# Side-chain replacements in a minibinder against an HTH domain-containing protein

The starting design was an 80-residue, three-helix minibinder aimed at an HTH domain-containing protein from Gammaproteobacteria. All structures and binding effects described here came from computational prediction, not from experiments.

Target sequence: MANPPARIPTEIREIADAISGGKVKNAKMEWKDDGSMIFSADSPDGTARITMQKHEFAGIRREERIDISKPKDKTERLERVKILRQQGKTQTEISHYTMTSQKTVSNDIRELKEQGLLDE

Starting binder sequence: RKRTLDLEDLAEFLNVLYEEIKEILKYTDDEKEAYRKLRERVREKYVKALGVDEEEFDKIFDFLLKPFIKLYAFIFGENQ

In silico complex, binder last:
């Protein structure tokens, strides 16, 4: 059973070494004046993304963990893009939730409209 | 106004956390005391550099440290 004080330095060092050694990609934290905070990181092979978000306002604290997998093929990607767009997500948000470039998302939206699958 | 820490910033931040907590644990076994001292030392180093006030820093610090177990499992595939 691990001793909590000894474990904290080990975990911190290992995470720092992993980030420096390329064991995660695209690690980023952002915060805004409205109290929102977001952290995300990608697996080194680019197939998985973890996102952790916090927003605290008016005595309400909302925290989310969003695990994202890269779509396996174009069919899965187009379906996810369609669903997210129908939910009112921006192209930037769709890019994040699909692990796909904004350019590709823009092209996907155009293709979906041409196929009659989005009413925009 | 949006503020960010990218990959290099996060690695440096965690390295500073490591060096400070390692030094603190030379003088105390108490996890709560160690955490309090760690927060204070890192705040002194980073409030000016990040351009945030102490309350905003404390929120950033707590947000990053709370998910470390989850981040550790994501990186290494271990369950705590």
């Amino acid at each position: 059973m691990a001793n909590p004080p000894a474990r904290i330095p080990t975990e911190i060092r290992e995470i720092a070494d992993a980030i420096s050694g390329g064991k995660v990609k695209n690690a980023k934290m952002e915060w805004k004046d409205d109290g929102s905070m977001i952290f995300s990181a990608d697996s080194p092979d680019g197939t998985a993304r973890i996102t952790m978000q916090k927003h605290e306002f008016a005595g309400i604290r909302r925290e989310e963990r969003i695990d994202i997998s890269k779509p396996k093929d174009k069919t899965e990607r187009l379906e996810r893009v369609k669903i997210l767009r129908q939910q009112g997500k921006t192209q930037t948000e769709i890019s994040h939730y699909t692990m796909t470039s904004q350019k590709t998302v823009s092209n996907d939206i155009r293709e979906l409209k041409e196929q009659g699958l989005l009413d925009e | 106004r949006k503020r960010t820490l990218d990959l290099e910033d996060l690695a440096e931040f965690l390295n500073v956390l490591y060096e400070e907590i390692k030094e603190i644990l030379k003088y105390t076994d108490d996890e709560k005391e160690a955490y309090r001292k760690l927060r204070e030392r890192v705040r002194e180093k980073y409030v000016k550099a990040l351009g945030v006030d102490e309350e905003e820093f404390d929120k950033i610090f707590d947000f990053l440290l709370k998910p470390f177990i989850k981040l550790y499992a994501f990186i290494f595939g271990e369950n705590q």

The binder's N-terminal loop lay along the target strand carrying Met29 and Trp31, joined to it by backbone hydrogen bonds. Binder helix 1 rested against the target helix running from Ile12 to Ser20. Helix 3 reached that helix too, and covered target strand residues including Met37, Phe39 and Met52.

Each step was compared with the parent, the best design up to that point.

## Step 1: Leu17 to Ile and Ile60 to Tyr

This pair was predicted to destabilize the complex severely. Binder Leu17 had packed against target Ile12, and Ile60 against target Met29 and Trp31. The variant could not be placed reliably on the target. Tyrosine may have been too bulky, but either replacement could have been responsible, and the starting design remained the parent.

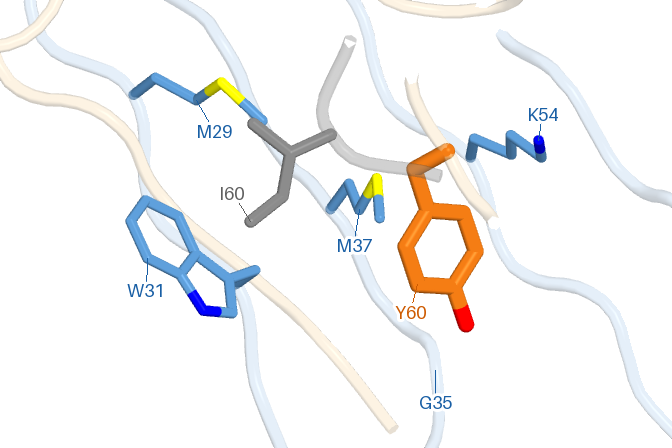
Ile60 to Tyr, overlaid on the parent's pose near target Met29, Trp31 and Met37, with the old side chain gray, the new one orange and target residues blue. Dashes in these pictures mark polar contacts in a single prediction; the text follows the consensus of the predictions, so the two can differ.

## Step 2: Tyr72 to Trp

Tryptophan here was predicted to be damaging and was dropped. In helix 3, Tyr72 had rested on target Glu11, Glu14 and Ile15 and hydrogen-bonded to Glu14. The larger ring, lacking a hydroxyl, may have fitted poorly, though no dependable pose emerged to show this.

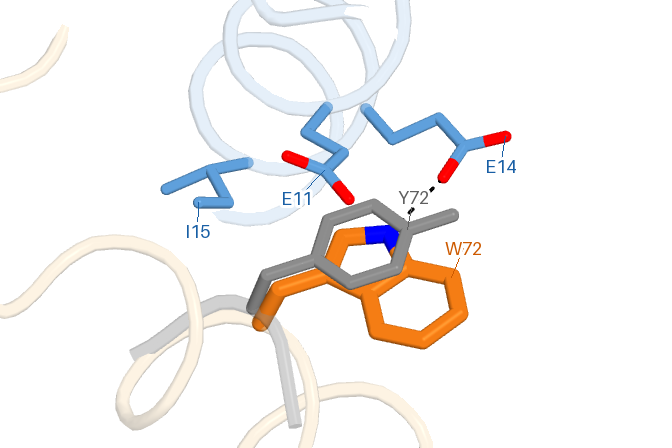
Tyr72 to Trp, with target Glu11, Glu14 and Ile15.

## Step 3: Thr4 to Asn

This replacement was predicted to be tolerated, without a gain worth keeping. The loop threonine had touched target Lys28 and Glu30, while asparagine touched only Glu30, suggesting that the Lys28 contact mattered little.

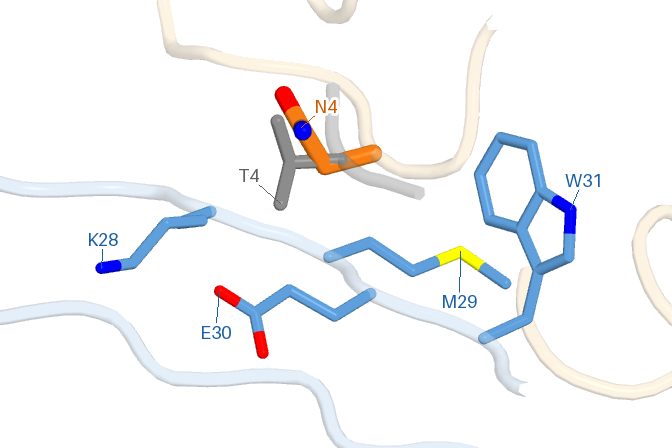
Thr4 to Asn, beside the target strand from Lys28 to Trp31.

## Step 4: Leu7 to Gln and Leu14 to Ala

Together these were predicted to stabilize the complex, and the variant became the parent. In helix 1, Leu7 had packed on target Ile19 and Ala27, with a backbone hydrogen bond to Ala27. Gln7 preserved these and added hydrogen bonds to the backbone of target Ile19, Val24, Asn26 and Ala27. An amide can satisfy exposed backbone groups as leucine cannot, which plausibly helped.

Leu14 had contacted target Ile12, Ile15 and Ala16, and alanine retained only Ala16. The separate contributions of the replacements remained unknown.

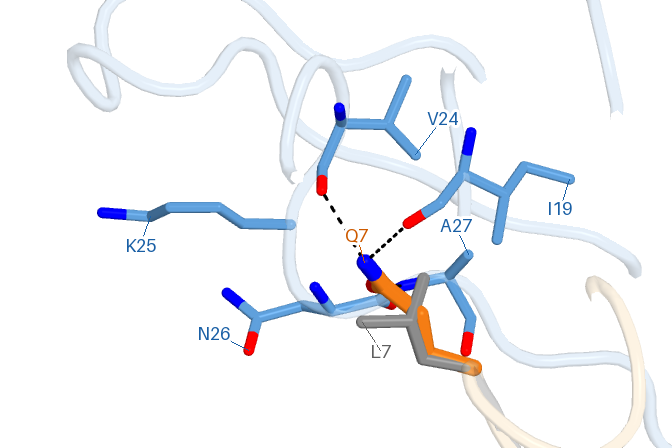
Leu7 to Gln, with target Ile19 and the stretch from Val24 to Ala27.

## Step 5: Glu31 to Gln

Predicted binding was essentially unchanged, and so the parent stayed. Binder Glu31, in helix 2, had made no lasting contact with the target, and glutamine merely grazed target Ala6.

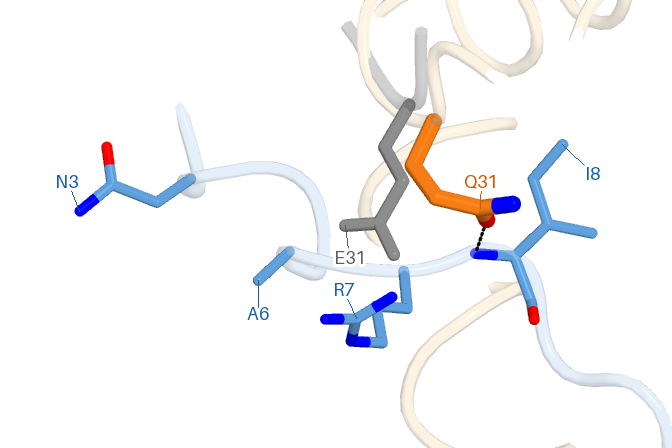
Glu31 to Gln, near target Ala6, Arg7 and Ile8.

## Step 6: Leu5 to Asp and Lys70 to Val

The combination was predicted to be highly damaging and was discarded. Binder Leu5 had packed on target Met29 and Trp31, and Lys70 on target Met52 and Arg65. No trustworthy pose was obtained. Burying aspartate's charge against a nonpolar patch could be costly, although valine, a poor helix former, may also have contributed.

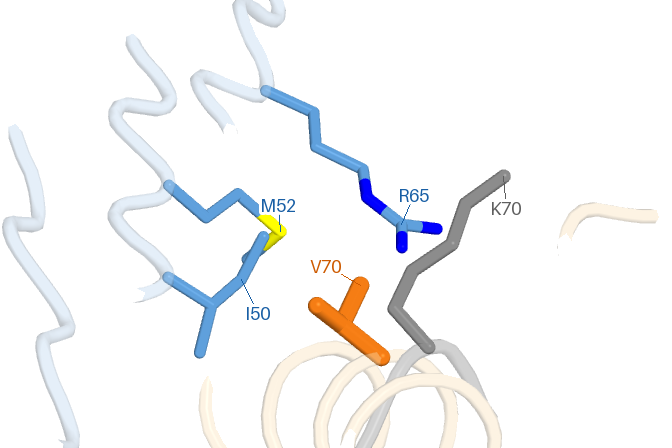
Lys70 to Val, with target Ile50, Met52 and Arg65.

## Step 7: Asn15 to Tyr

Tyrosine was predicted to be advantageous and was carried forward. Binder Asn15 had only brushed target Ala16 and Ser20. The ring packed against target Arg13 and Ala16, and its hydroxyl could reach Asp17 for a hydrogen bond. A larger side chain apparently made better use of this face of the target helix.

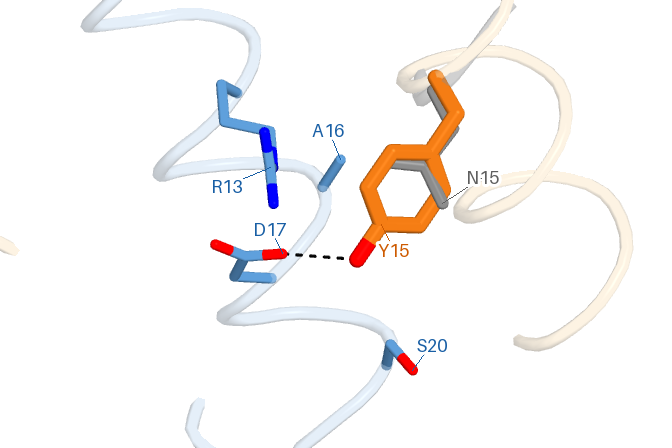
Asn15 to Tyr, with target Arg13, Ala16, Asp17 and Ser20.

## Step 8: Leu5 to Ala and Phe74 to Val

These replacements were predicted to destabilize the complex and were not kept. Ala5 held the backbone hydrogen bond to target Met29 and still touched Trp31, but no longer packed on Met29. Binder Phe74 had rested on target Ser43 and Ala48, whereas valine only skimmed Ile50 and Arg65. Lost nonpolar packing at either site could explain the result.

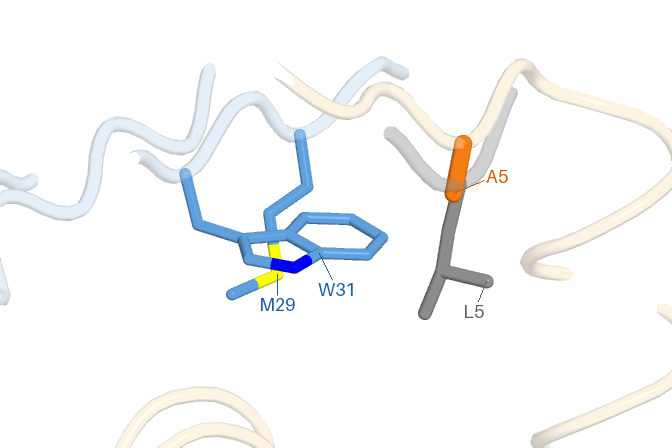
Leu5 to Ala, with target Met29 and Trp31.

## Step 9: Phe63 to Leu

On its own, this replacement was predicted to be damaging, so phenylalanine stayed. Its ring had spread from helix 3 across target Met29, Met37, Ile38, Phe39, Met52, Gln53 and Lys54. Leucine reached only Met37 and Lys54. Being hydrophobic was apparently not enough on a surface that suited a broad, flat side chain.

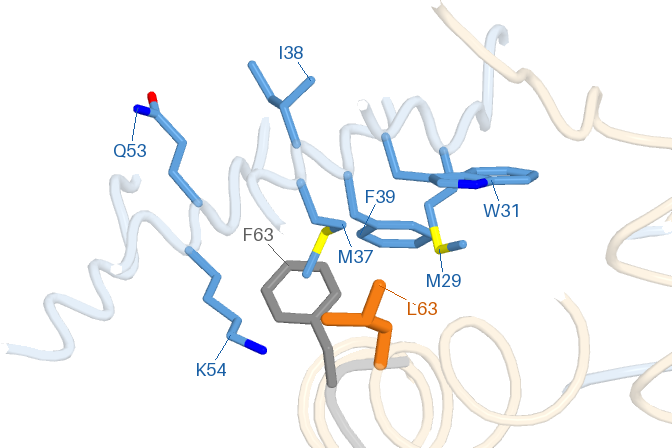
Phe63 to Leu, with target residues including Met29, Met37, Phe39 and Lys54.

## Step 10: Thr4 to Ser and Pro67 to Ile

A more stable complex was predicted for this pair, which became the parent. Ser4 kept the contact with target Glu30 and gave up Lys28, as asparagine had. Binder Pro67 had touched target Phe39 and Met52, and isoleucine extended to Met29 as well. Fuller packing and the removal of a proline from helix 3 were plausible causes, though neither replacement was tested alone.

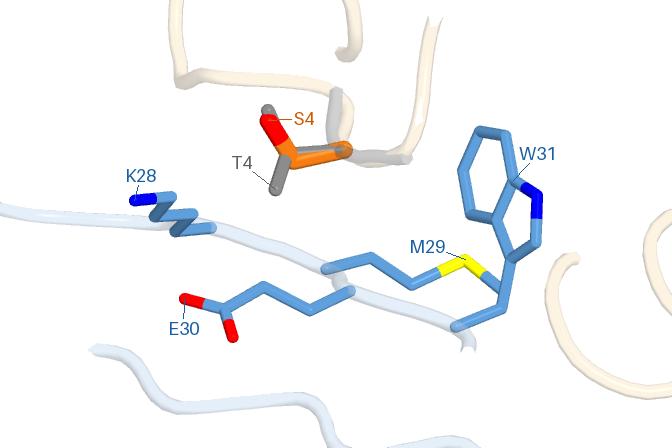
Thr4 to Ser, alongside target Lys28, Met29, Glu30 and Trp31.

## Step 11: Arg1 to Phe and Leu25 to Phe

The pair was predicted to be tolerated but did not displace the parent. Neither arginine nor phenylalanine at binder position 1 engaged the target steadily. Leu25, in helix 1, had touched target Pro5 and Pro9, and phenylalanine kept only Pro9. The aromatic rings seemed to find nothing further to cover.

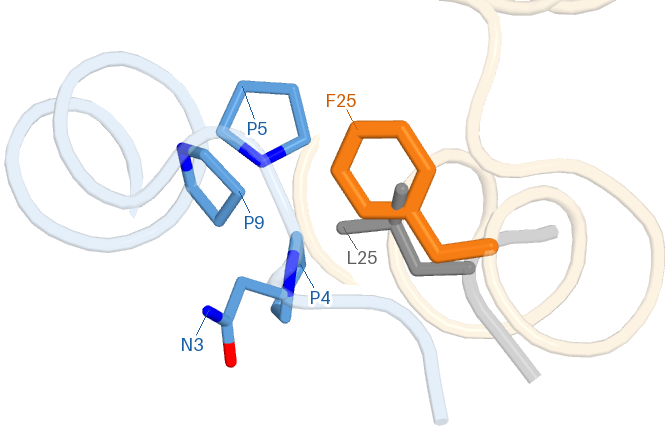
Leu25 to Phe, near target Pro4, Pro5 and Pro9.

## Step 12: Arg3 to Tyr and Tyr18 to Leu

These too were predicted to be tolerated, and the parent was retained. Binder Tyr3 exchanged arginine's salt bridge to target Asp33 for a hydrogen bond, while keeping the packing and backbone bond with Trp31. Leu18 covered target Pro9, Ile12 and Arg13 just as tyrosine had, suggesting that a ring was unnecessary there.

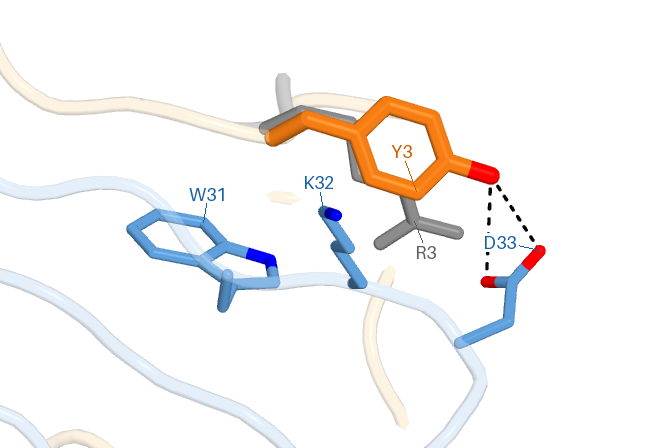
Arg3 to Tyr, with target Trp31, Lys32 and Asp33.

## Step 13: Arg3 to Lys and Lys70 to Glu

This combination was predicted to be advantageous and gave the next parent. Binder Lys3 maintained the backbone bond to target Trp31 and the salt bridge to Asp33, but stopped packing on Trp31. Binder Lys70 had held a positive charge close to target Arg65. Glutamate formed a salt bridge there and still packed on Met52. Turning repulsion into attraction was a likely benefit, although the pairing prevented firm attribution.

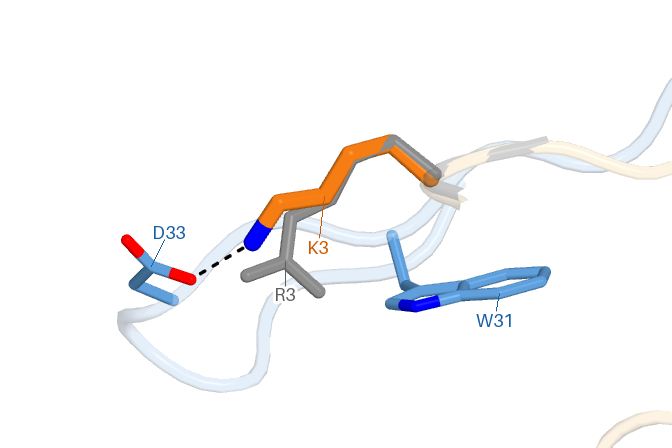
Arg3 to Lys, with target Trp31 and Asp33.

## Step 14: Tyr15 to Met and Ile67 to Val

Little change in binding was predicted, and neither replacement was adopted. Binder Met15 packed on target Arg13 and Ala16 without the hydrogen bond to Asp17, hinting that coverage mattered more than that bond. Val67 retained target Phe39 and Met52 but lost Met29, so that extra reach also seemed dispensable.

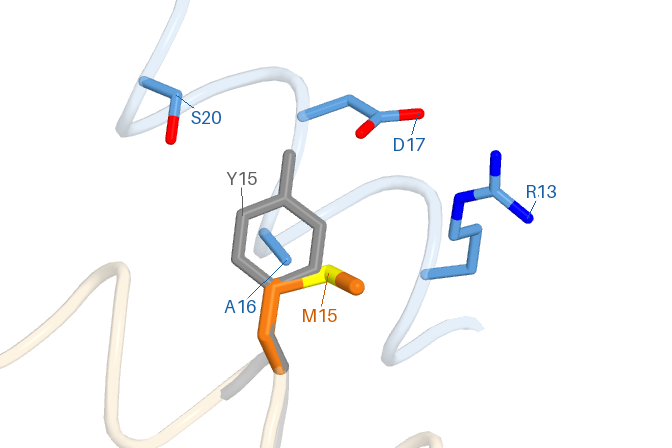
Tyr15 to Met, with target Arg13, Ala16, Asp17 and Ser20.

## Step 15: Ile67 to Gln and Leu71 to Gln

The glutamines were predicted to destabilize the complex and were set aside. Binder Gln67 touched target Phe39 and Met52 but not Met29. Leu71 had packed on target Ile19 and Phe39, while Gln71 made only glancing contacts with Phe39 and its surroundings. Polar amides probably suited this hydrophobic surface poorly.

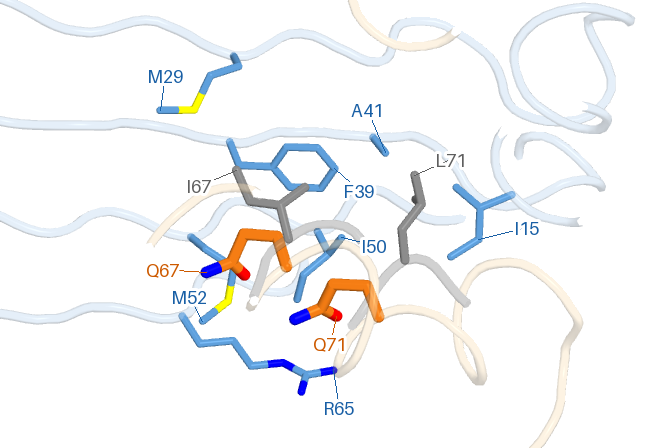
Ile67 to Gln and Leu71 to Gln, with target residues including Met29, Phe39, Ile50 and Met52.

## Step 16: Ala11 to Leu and Glu70 to Trp

This pair was predicted to be damaging, leaving the parent in place. Binder Leu11 added target Ala16 to alanine's contacts with Ile19 and Ser20. Trp70 added target Ile50 and Glu64 but forfeited the Arg65 salt bridge. Binder Gln7 also lost its hydrogen bond to target Ile19. The added packing may not have repaid these polar losses.

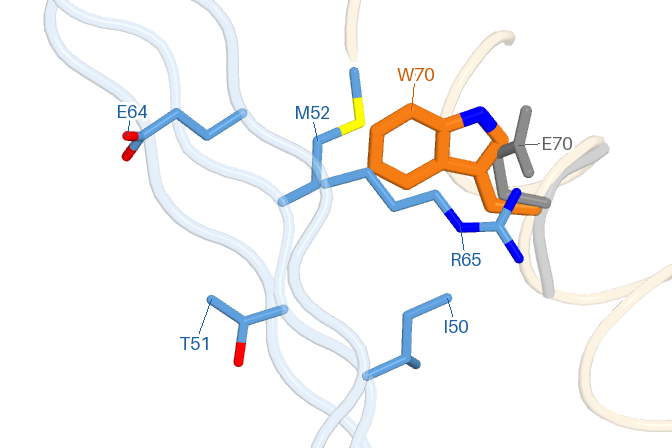
Glu70 to Trp, with target Ile50, Met52, Glu64 and Arg65.

## Step 17: Leu5 to Ala and Ala34 to Phe

Destabilization was predicted, and the variant was dropped. Binder Ala5 kept leucine's backbone bond to target Met29 and its contact with Trp31. In helix 2, Ala34 had lightly touched target Ile8, whereas phenylalanine found no steady partner. Binder Glu31 lost a hydrogen bond it had by then formed to the backbone of target Ile8. These modest changes did not clearly explain the outcome.

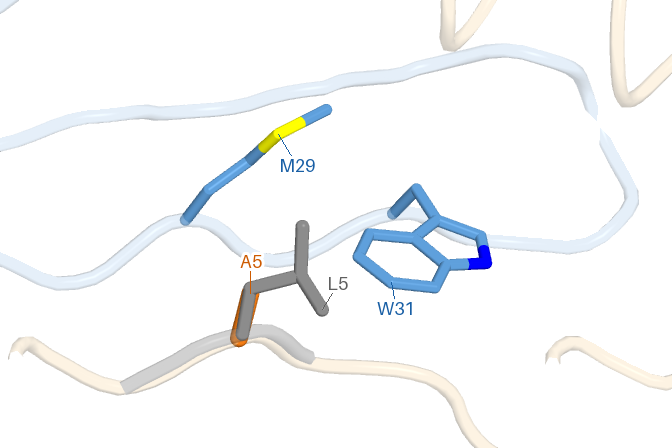
Leu5 to Ala, next to target Met29 and Trp31.

## Step 18: Ile60 to Val and Leu71 to Phe

Though chemically conservative, these replacements were predicted to be severely damaging and were rejected. Binder Ile60 had packed on target Met29, Trp31 and Met37, and valine reached only Trp31. Phe71 added target Val24 and Ala41 to leucine's contacts with Ile19 and Phe39. A gap at position 60, crowding at position 71, or both may have spoiled the fit.

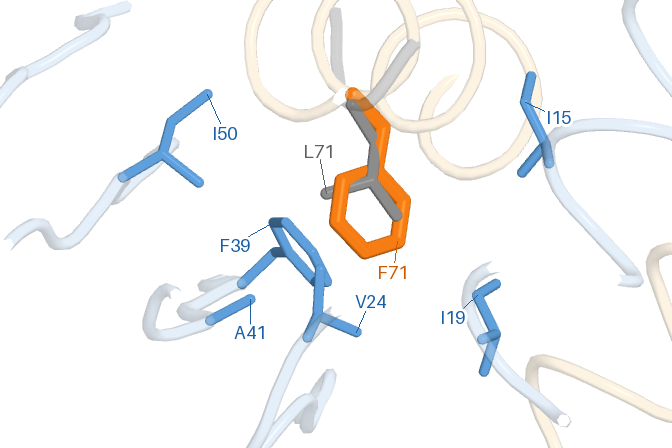
Leu71 to Phe, with target residues including Ile19, Val24, Phe39 and Ala41.

## Step 19: Lys3 to Met

Methionine was predicted to be tolerated, and the parent stood. It lost the salt bridge to target Asp33 but packed on Trp31 and Lys32. The backbone bond to Trp31 survived with every residue tried at binder position 3, which may explain that position's flexibility.

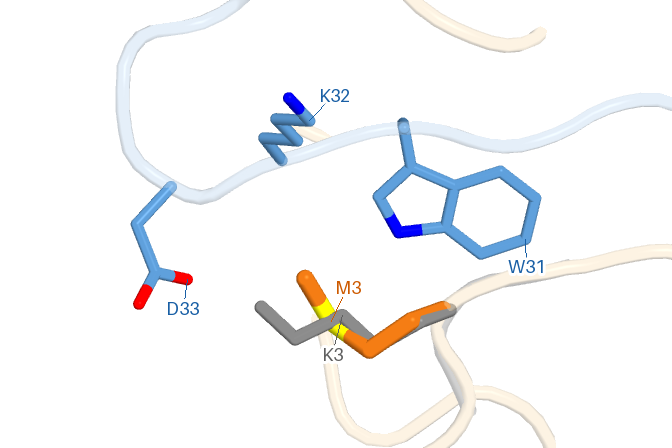
Lys3 to Met, with target Trp31, Lys32 and Asp33.

## The final design

The best design came from step 13 and carried Lys3, Ser4, Gln7, Ala14, Tyr15, Ile67 and Glu70. Its interface was modelled with confidence, and it was predicted to bind far better than the starting design.

Final binder sequence: RKKSLDQEDLAEFAYVLYEEIKEILKYTDDEKEAYRKLRERVREKYVKALGVDEEEFDKIFDFLLKIFIELYAFIFGENQ

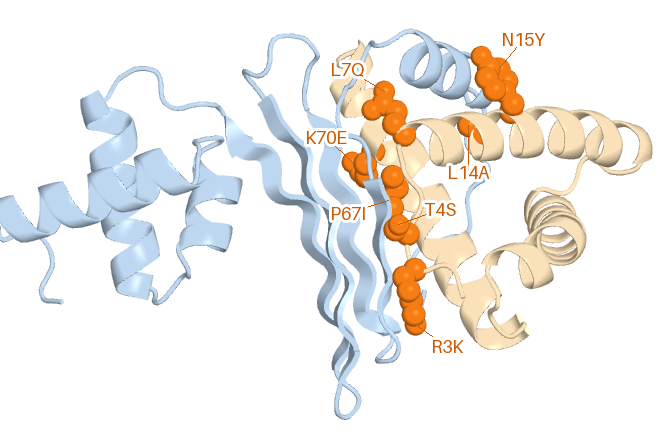
The final complex, with the target pale blue, the binder pale orange and side chains that differ from the start as orange spheres.

## What this target wants from a binder

The predictions favored a closely fitted hydrophobic core over target Met29, Trp31, Met37, Phe39 and Met52. The clearest preference was for the broad ring of binder Phe63. Evidence from paired replacements also supported keeping Leu5, Ile60, Leu71 and Phe74, with isoleucine or valine at position 67.

Around that core, the favored designs paired the binder's N-terminal backbone with the target strand, placed Gln7 against exposed target backbone and set Glu70 opposite target Arg65. Binder position 15 did well with a large side chain over target Arg13 and Ala16, and position 72 preferred tyrosine to tryptophan. Binder positions 1, 3, 4, 18, 25 and 31 accepted the alternatives tried.

The predictions argued against putting polar or charged groups into the core, trimming its main packing residues, or assuming that added bulk would help. Several variants with larger side chains touched more of the target and were still predicted to bind less well.